Mutations in a nanobody designed against bacterial glutaredoxin

The target is a bacterial glutaredoxin: MTWQLTLYSRKDCCLCEEMKGVVRQVAGRLPLEMEEIDVDSAPDLQEKYGNEVPVLFINGRKAFKYRVTEGELKKRLRRKRL

The starting nanobody, numbered sequentially along its chain: EVQLLESGGGEVQPGGSLRLSCAASGFTLSIYNMHWYRQAPGKQREWVSTIYIGVGDRYAESVKGRFTISRDNAKNTLYLQMSSLRAEDTAVYYCARRNTLPGGGDVWGQGTLVTVKP

Structure prediction before any mutation:
Amino acid sequence: MTWQLTLYSRKDCCLCEEMKGVVRQVAGRLPLEMEEIDVDSAPDLQEKYGNEVPVLFINGRKAFKYRVTEGELKKRLRRKRL
Amino acid sequence: EVQLLESGGGEVQPGGSLRLSCAASGFTLSIYNMHWYRQAPGKQREWVSTIYIGVGDRYAESVKGRFTISRDNAKNTLYLQMSSLRAEDTAVYYCARRNTLPGGGDVWGQGTLVTVKP
Repeated sequence: MTWQLTLYSRKDCCLCEEMKGVVRQVAGRLPLEMEEIDVDSAPDLQEKYGNEVPVLFINGRKAFKYRVTEGELKKRLRRKRL
Repeated sequence: EVQLLESGGGEVQPGGSLRLSCAASGFTLSIYNMHWYRQAPGKQREWVSTIYIGVGDRYAESVKGRFTISRDNAKNTLYLQMSSLRAEDTAVYYCARRNTLPGGGDVWGQGTLVTVKP
């Protein structure tokens, strides 16, 4: 079973790079895919999430904003059955 | 396995309309951002539209106001409603599911041809 993540992010964003790093580490241990979306690529994305980046969706639902630890992410991905 | 299958292409007069379908199998379409791209003869594939998780939909400037992306979660199918078609819309249209992680793979359909006759 593969988890689908969507990350709304921005260039030159330290928190965004940190969150991407956490996702990459977890992707080495759990089956997940991610699409990263640059919020500055469109005015409507910028309006919706421009003040909330990074924001991470897991299987279509908003899950984390600004920061997440590897432990928190793994825990969230393993809770899907419960 | 994971597959995308486009349909609904054909020949149409300028100003006409078509609805393209993209049937997904092997995954739940509603939890992915889903995209339409097109490729005209002799040109590079270009982005057309995306339906995003948590936001909504976006369109290339060249199709804005004429095309509408949507999905039917019960049928696990993505749609592109095209109206006011022009000759420059002639292309093979593809739906796609993208993965931007390093080493990740995109999933593309085989495409459906839309021809807008002069």

All structures here are modelled, and every effect on binding is a prediction rather than a measurement.

The first mutant changes binder Gly56 to Ala, at a CDR2 position with no stable target contact. Taken alone, this variant may well bind less tightly than the starting design, which remains the parent sequence. Ala56 makes no stable contact either, while binder Tyr52 loses target Leu45 and binder Ile53 loses target Tyr8 and Phe57. The added methyl may shift the loop.

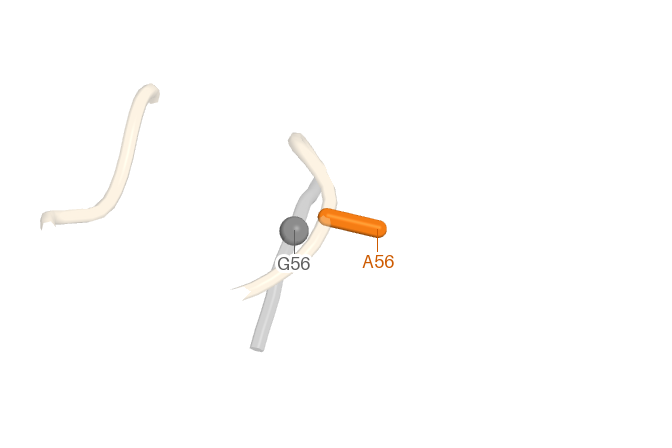
Gly56 to Ala, with the old side chain gray and the new one orange; target residues, blue in close-ups, are too distant to be drawn here. Throughout, dashed lines are the polar contacts of just the one model drawn; the discussion ignores those that don't recur across predictions.

Binder Arg58 to Ser replaces a CDR2 side chain that hydrogen-bonds to the backbone of target Ser41 and lies against Ala42, Asp44 and Leu45. Per the model, the mutation probably enhances recognition greatly, and this mutant becomes the parent sequence. Ser58 only grazes target Ala42, but binder Asn33 gains target Ile37, binder Val55 trades target Tyr8 for Lys48, and binder Asp57 approaches the like-charged target Asp44. A smaller residue may let the surrounding interface seat better.

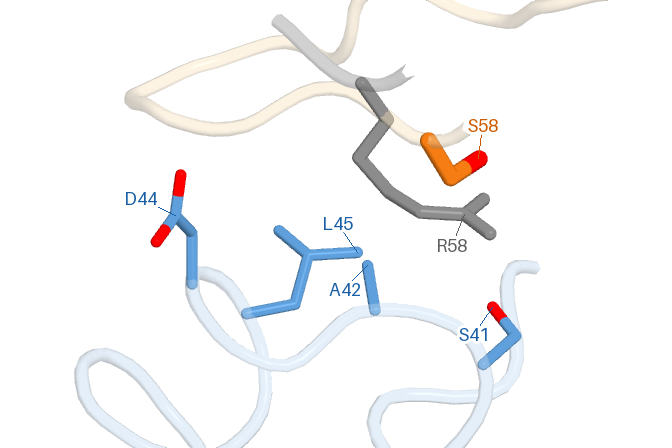
Arg58 to Ser, with target Ser41, Ala42, Asp44 and Leu45.

The next mutant combines Asn33 to Thr in CDR1 with Arg98 to Gln in CDR3. Asn33 hydrogen-bonds to target Thr6 and Glu35 and touches Ile37, while Arg98 rests against target Glu35. After these mutations, predicted affinity is much lower. Thr33 contacts that glutamate without the hydrogen bonds, and Gln98 scarcely reaches it. Lost polar bonds and lost positive charge could both contribute.

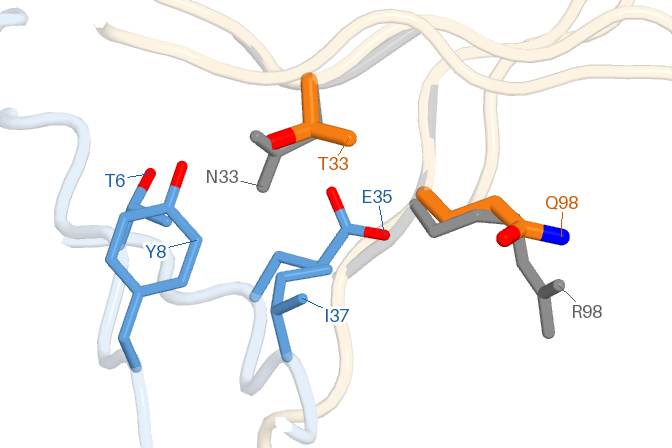
Asn33 to Thr and Arg98 to Gln, with target Thr6, Tyr8, Glu35 and Ile37.

Gly56 to Ala and Asp57 to Pro alter CDR2 beside target Asp44, which the glycine brushes and the aspartate faces with a like charge. Modelled engagement persists essentially unchanged, and the parent sequence is kept. The charge conflict disappears, Ala56 contacts target Asp44 and the binder's Gly54 backbone bonds to target Lys48. Binder Ile53 again loses target Tyr8 and Phe57, perhaps cancelling those gains.

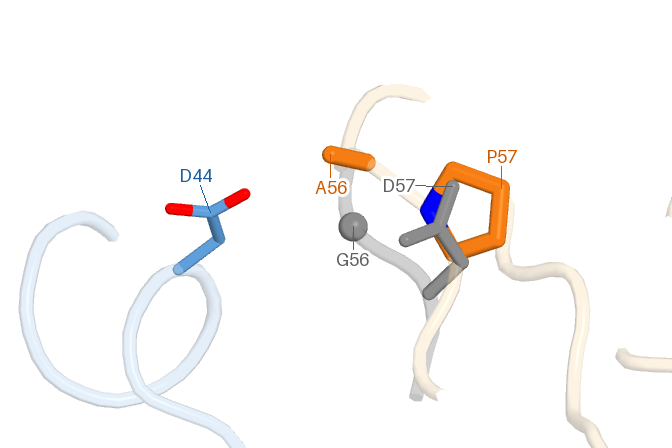
Gly56 to Ala and Asp57 to Pro, with target Asp44.

Asn33 to Asp and Arg98 to Glu replace binder residues that meet target Glu35, by hydrogen bonding and by packing respectively. The binder is expected to show a large loss in affinity relative to the parent sequence. The model cannot place it reliably on the target, plausibly because the new carboxylates are repelled by the acidic strand bearing Glu33, Glu35 and Glu36.

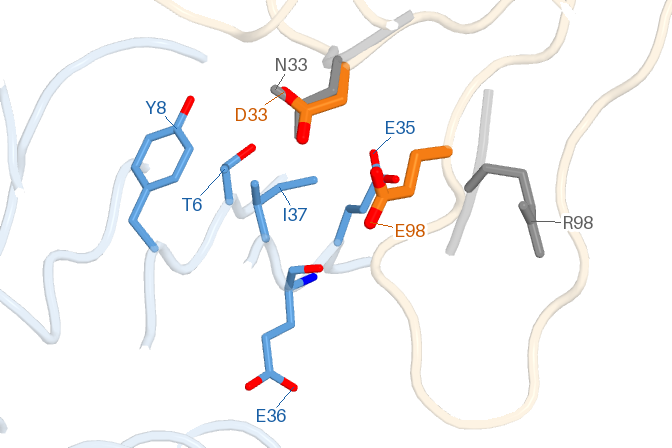
Asn33 to Asp and Arg98 to Glu, laid onto the parent's pose, with target Thr6, Tyr8, Glu35, Glu36 and Ile37.

Ile53 to Ser in CDR2 is paired with Arg98 to Asn. Ile53 sits against target Phe57 and Gly60 and bonds through its backbone to target Tyr8, while Arg98 adjoins target Glu35. The predicted effect on engagement is a large reduction. Ser53 only skims target Thr6 and Gly60, and Asn98 hardly meets the glutamate, suggesting that the shorter polar side chains leave these sites underfilled.

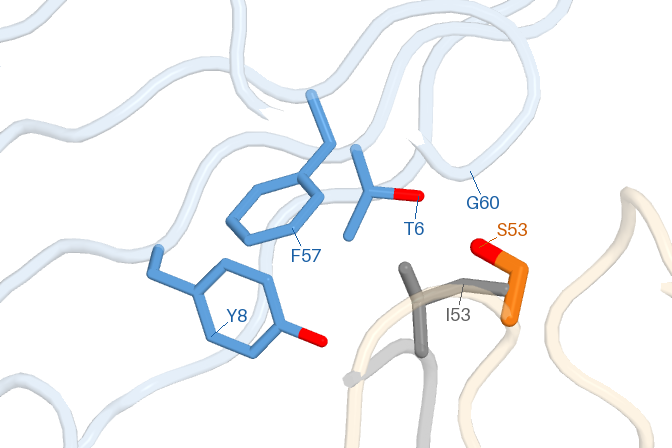
Ile53 to Ser, with target Thr6, Tyr8, Phe57 and Gly60.

Another mutant carries Gly56 to Asp, near target Asp44, and Asn99 to Ser. In CDR3, Asn99 touches target Glu33 and hydrogen-bonds to the Met34 backbone. This variant may well bind about as tightly as the parent sequence, which is retained. Asp56 forms a salt bridge with target Lys48, possibly offsetting the losses at Ser99, which keeps only marginal contact with target Met34.

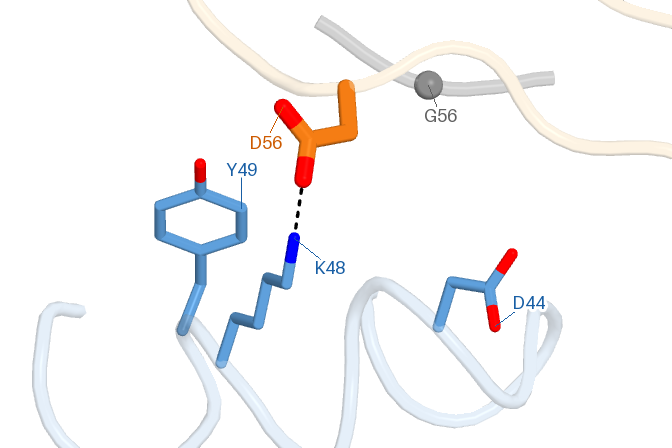
Gly56 to Asp, with target Asp44, Lys48 and Tyr49.

Val55 to Ala and Asp57 to Pro change CDR2 where it faces a target helix, the valine touching Lys48 and the aspartate lying near Asp44. Per the model, the pair probably enhances recognition, and both mutations join Ser58 in the parent sequence. Ala55 settles against target Leu45, the binder's Gly56 backbone bonds to target Asp44, and Pro57 makes no lasting contact. Less repulsion and a closer fit may both help, though their shares are not separable.

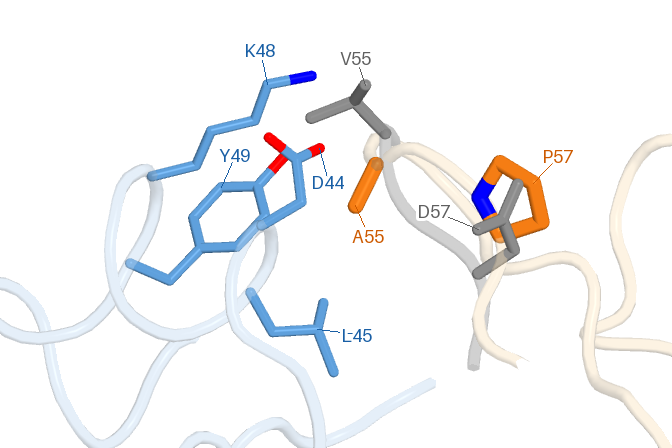
Val55 to Ala and Asp57 to Pro, with target Asp44, Leu45, Lys48 and Tyr49.

Arg97 to Thr replaces a CDR3 residue that forms a salt bridge with target Glu33. After this mutation, predicted affinity is about the same, and the parent sequence keeps its arginine. Thr97 has no stable target contact, so the bridge seems to add little, as is common for ion pairs competing with water.

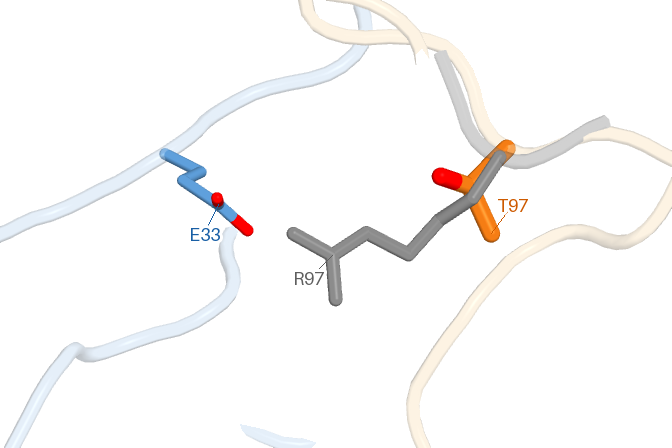
Arg97 to Thr, with target Glu33.

Ser58 to Ala changes the CDR2 residue that lightly touches target Ala42. Computed engagement stays roughly level, and serine is retained. Ala58 makes the same faint contact, which suggests that small size matters more here than the hydroxyl.

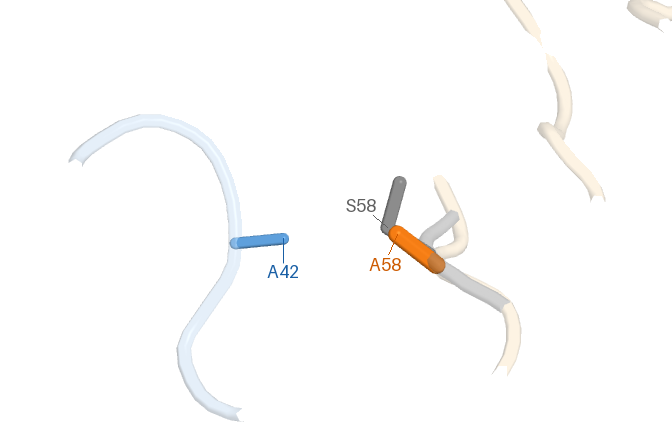
Ser58 to Ala, with target Ala42.

Asn33 to Asp is next combined with Thr100 to Ala. Asn33 now hydrogen-bonds to target Thr6, Tyr8 and Glu35. Thr100, in CDR3, pairs backbone to backbone with target Met34, bonds through its hydroxyl to the Met34 and Glu36 backbone, and touches Glu35. The binder is predicted to show a steep loss in affinity, and no dependable bound arrangement emerges. An acid beside target Glu35 and the missing hydroxyl are both plausible causes.

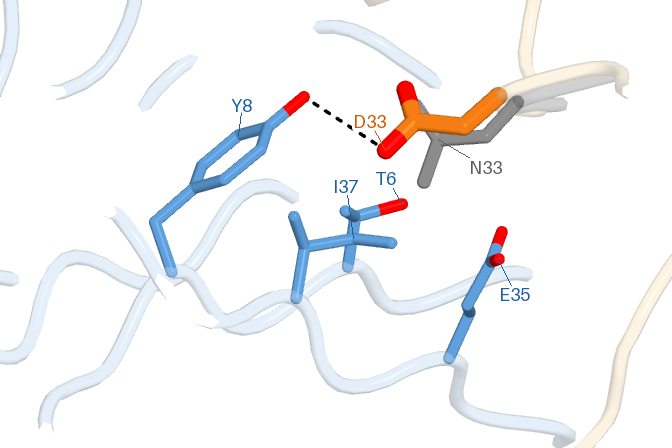
Asn33 to Asp, with target Thr6, Tyr8, Glu35 and Ile37.

Ile31 to Thr and Ile53 to Pro replace a CDR1 contact with target Gln4 and Asn59 and the CDR2 contact with target Tyr8, Phe57 and Gly60. The modelled effect is much weaker engagement than in the parent sequence. Thr31 only brushes target Gln4, and Pro53 retains just target Gly60. Both offer less hydrophobic surface, and proline also constrains the backbone, which may explain the lost hydrogen bond to target Tyr8.

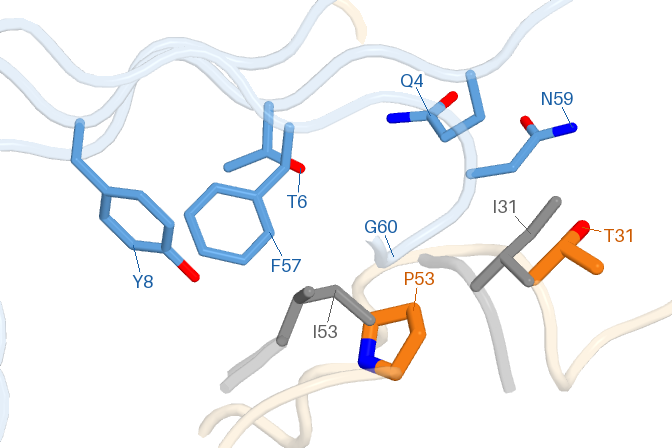
Ile53 to Pro and Ile31 to Thr, with target Gln4, Tyr8, Phe57, Asn59 and Gly60.

Tyr52 to Leu accompanies Asn99 to His. Tyr52, in CDR2, covers target Ile37, Ala42 and Leu45, while Asn99 meets target Glu33 and Met34. This variant may well bind far less tightly than the parent sequence. His99 preserves the asparagine's contacts, but Leu52 misses target Ala42, and binder Ala55 and Gly56 lose their hold on the target helix. The aromatic ring may help position CDR2, although a cost from histidine cannot be excluded.

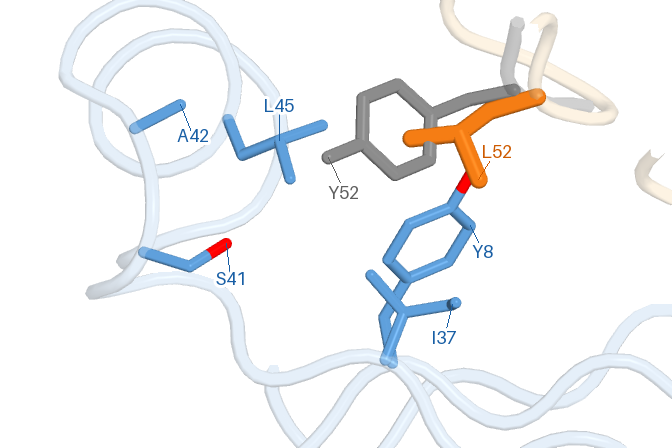
Tyr52 to Leu, with target Tyr8, Ile37, Ser41, Ala42 and Leu45.

Asn33 to Tyr and His35 to Gln exchange CDR1 residues that both hydrogen-bond to target Glu35. Per the model, they probably impair recognition severely. The binder's placement is too uncertain to assign contacts. Tyrosine may be too bulky for the asparagine's site, and glutamine may not reproduce the histidine's bonding geometry.

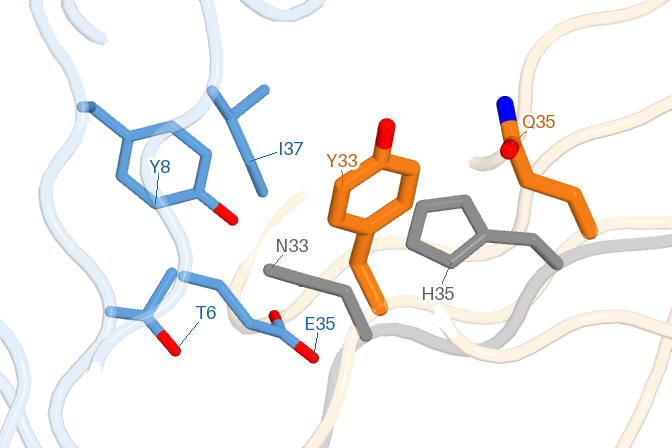
Asn33 to Tyr and His35 to Gln, with target Thr6, Tyr8, Glu35 and Ile37.

Arg98 to Asn and Asn99 to Arg swap CDR3 neighbours, the former touching target Glu35 and the latter target Glu33 and Met34. After the swap, computed affinity is far lower. Arg99 gains a salt bridge with target Glu33 but lacks the bond to the Met34 backbone, and Asn98 scarcely reaches target Glu35. Binder Asn33 also loses target Thr6 and Ile37. Net charge is unchanged, so side-chain placement appears to matter.

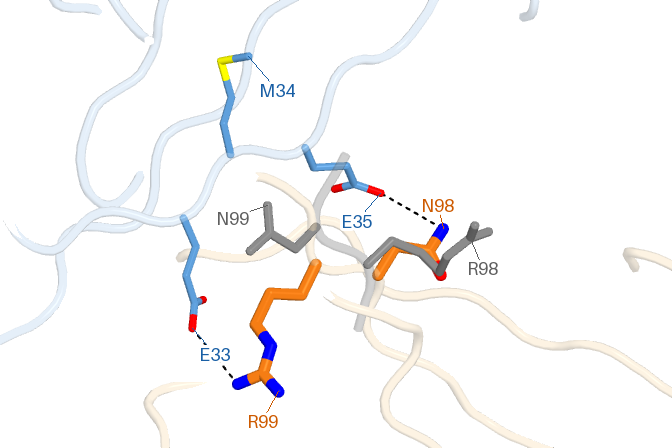
Asn99 to Arg and Arg98 to Asn, with target Glu33, Met34 and Glu35.

Arg98 to Trp, beside target Glu35, is combined with Leu101 to Val, at a CDR3 position lying against target Glu33 and Met34. Predicted engagement wanes sharply. Trp98 still touches target Glu35, but Val101 reaches only target Met34, and binder Pro102 loses target Arg24. Packing at position 98 may be no substitute for positive charge, and the shorter valine may also loosen the loop.

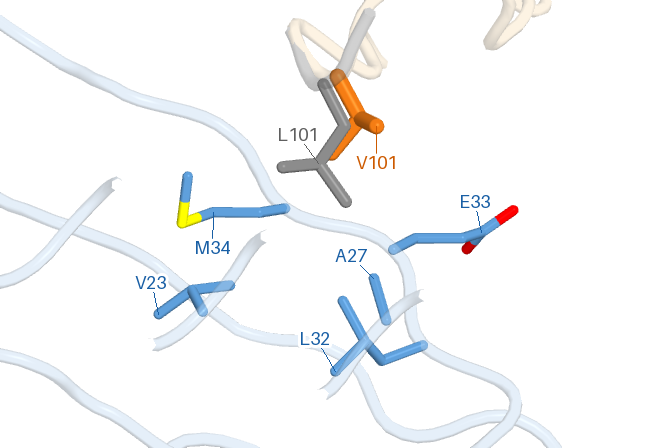
Leu101 to Val, with target Val23, Ala27, Leu32, Glu33 and Met34.

Ile53 to Phe changes the binder residue that contacts target Tyr8, Phe57 and Gly60. The binder is expected to show a large drop in affinity relative to the parent sequence. Phe53 keeps the same contacts, so these do not explain the result. The ring may displace other binder residues, since Tyr32, Asn33 and Tyr52 lose their links to target Glu33, Thr6 and Ala42, respectively.

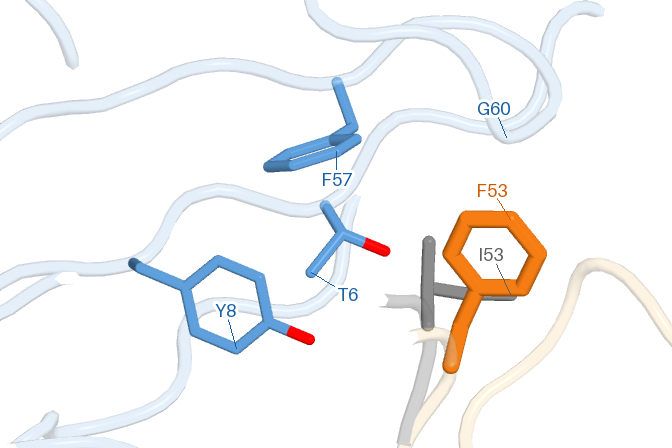
Ile53 to Phe, with target Thr6, Tyr8, Phe57 and Gly60.

Ile31 to Gln and Thr100 to Lys replace the binder's contact with target Gln4 and Asn59 and its hydroxyl bonds to the target's Met34 and Glu36 backbone. The predicted effect is greatly reduced engagement. Gln31 keeps only target Asn59. Lys100 preserves the backbone pairing and the contact with target Glu35, but not the side-chain hydrogen bonds. Extra positive charge near the acidic strand apparently cannot make up for the combined losses.

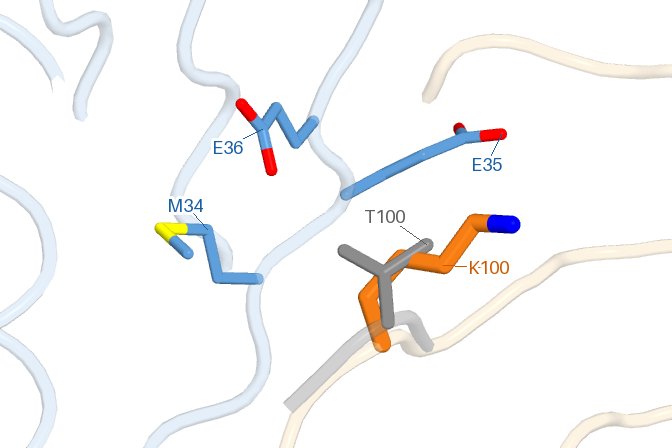
Thr100 to Lys, with target Met34, Glu35 and Glu36.

The best design carries Val55 to Ala, Asp57 to Pro and Arg58 to Ser. Its interface is modelled with confidence, and it is predicted to bind far better than the starting nanobody.

Its sequence is: EVQLLESGGGEVQPGGSLRLSCAASGFTLSIYNMHWYRQAPGKQREWVSTIYIGAGPSYAESVKGRFTISRDNAKNTLYLQMSSLRAEDTAVYYCARRNTLPGGGDVWGQGTLVTVKP

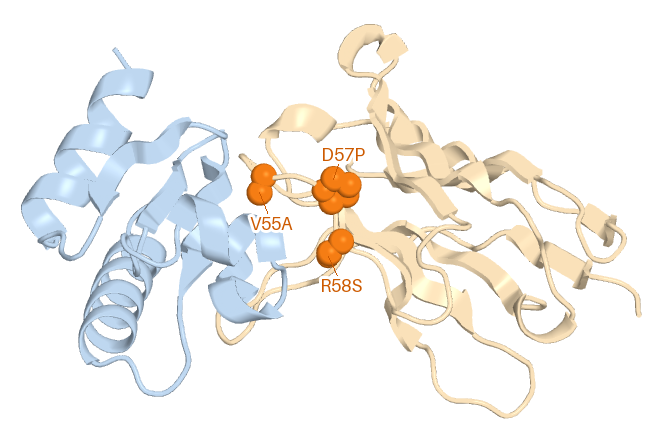
The whole final complex, with the target pale blue, the binder pale orange and the side chains that differ from the start as orange spheres.

Against this target, the predictions favor a binder that meets the acidic strand with well-placed polar groups: Asn33 and His35 hydrogen-bonding to target Glu35, Arg98 alongside it, and Asn99 and Thr100 bonding to the strand's backbone. They favor keeping the surrounding packing by binder Ile31, Tyr52, Ile53 and Leu101. Most of this evidence comes from paired mutations, although Ile53 to Phe shows by itself that a larger hydrophobic residue can be costly. Near the target helix bearing Asp44, Leu45 and Lys48, the preferred binder has serine or alanine at position 58, and Ala55 together with Pro57. The salt bridge from binder Arg97 appears dispensable. The predictions argue against acidic residues facing target Glu35, replacing binder Asn33 or Ile53, and a long arginine at position 58.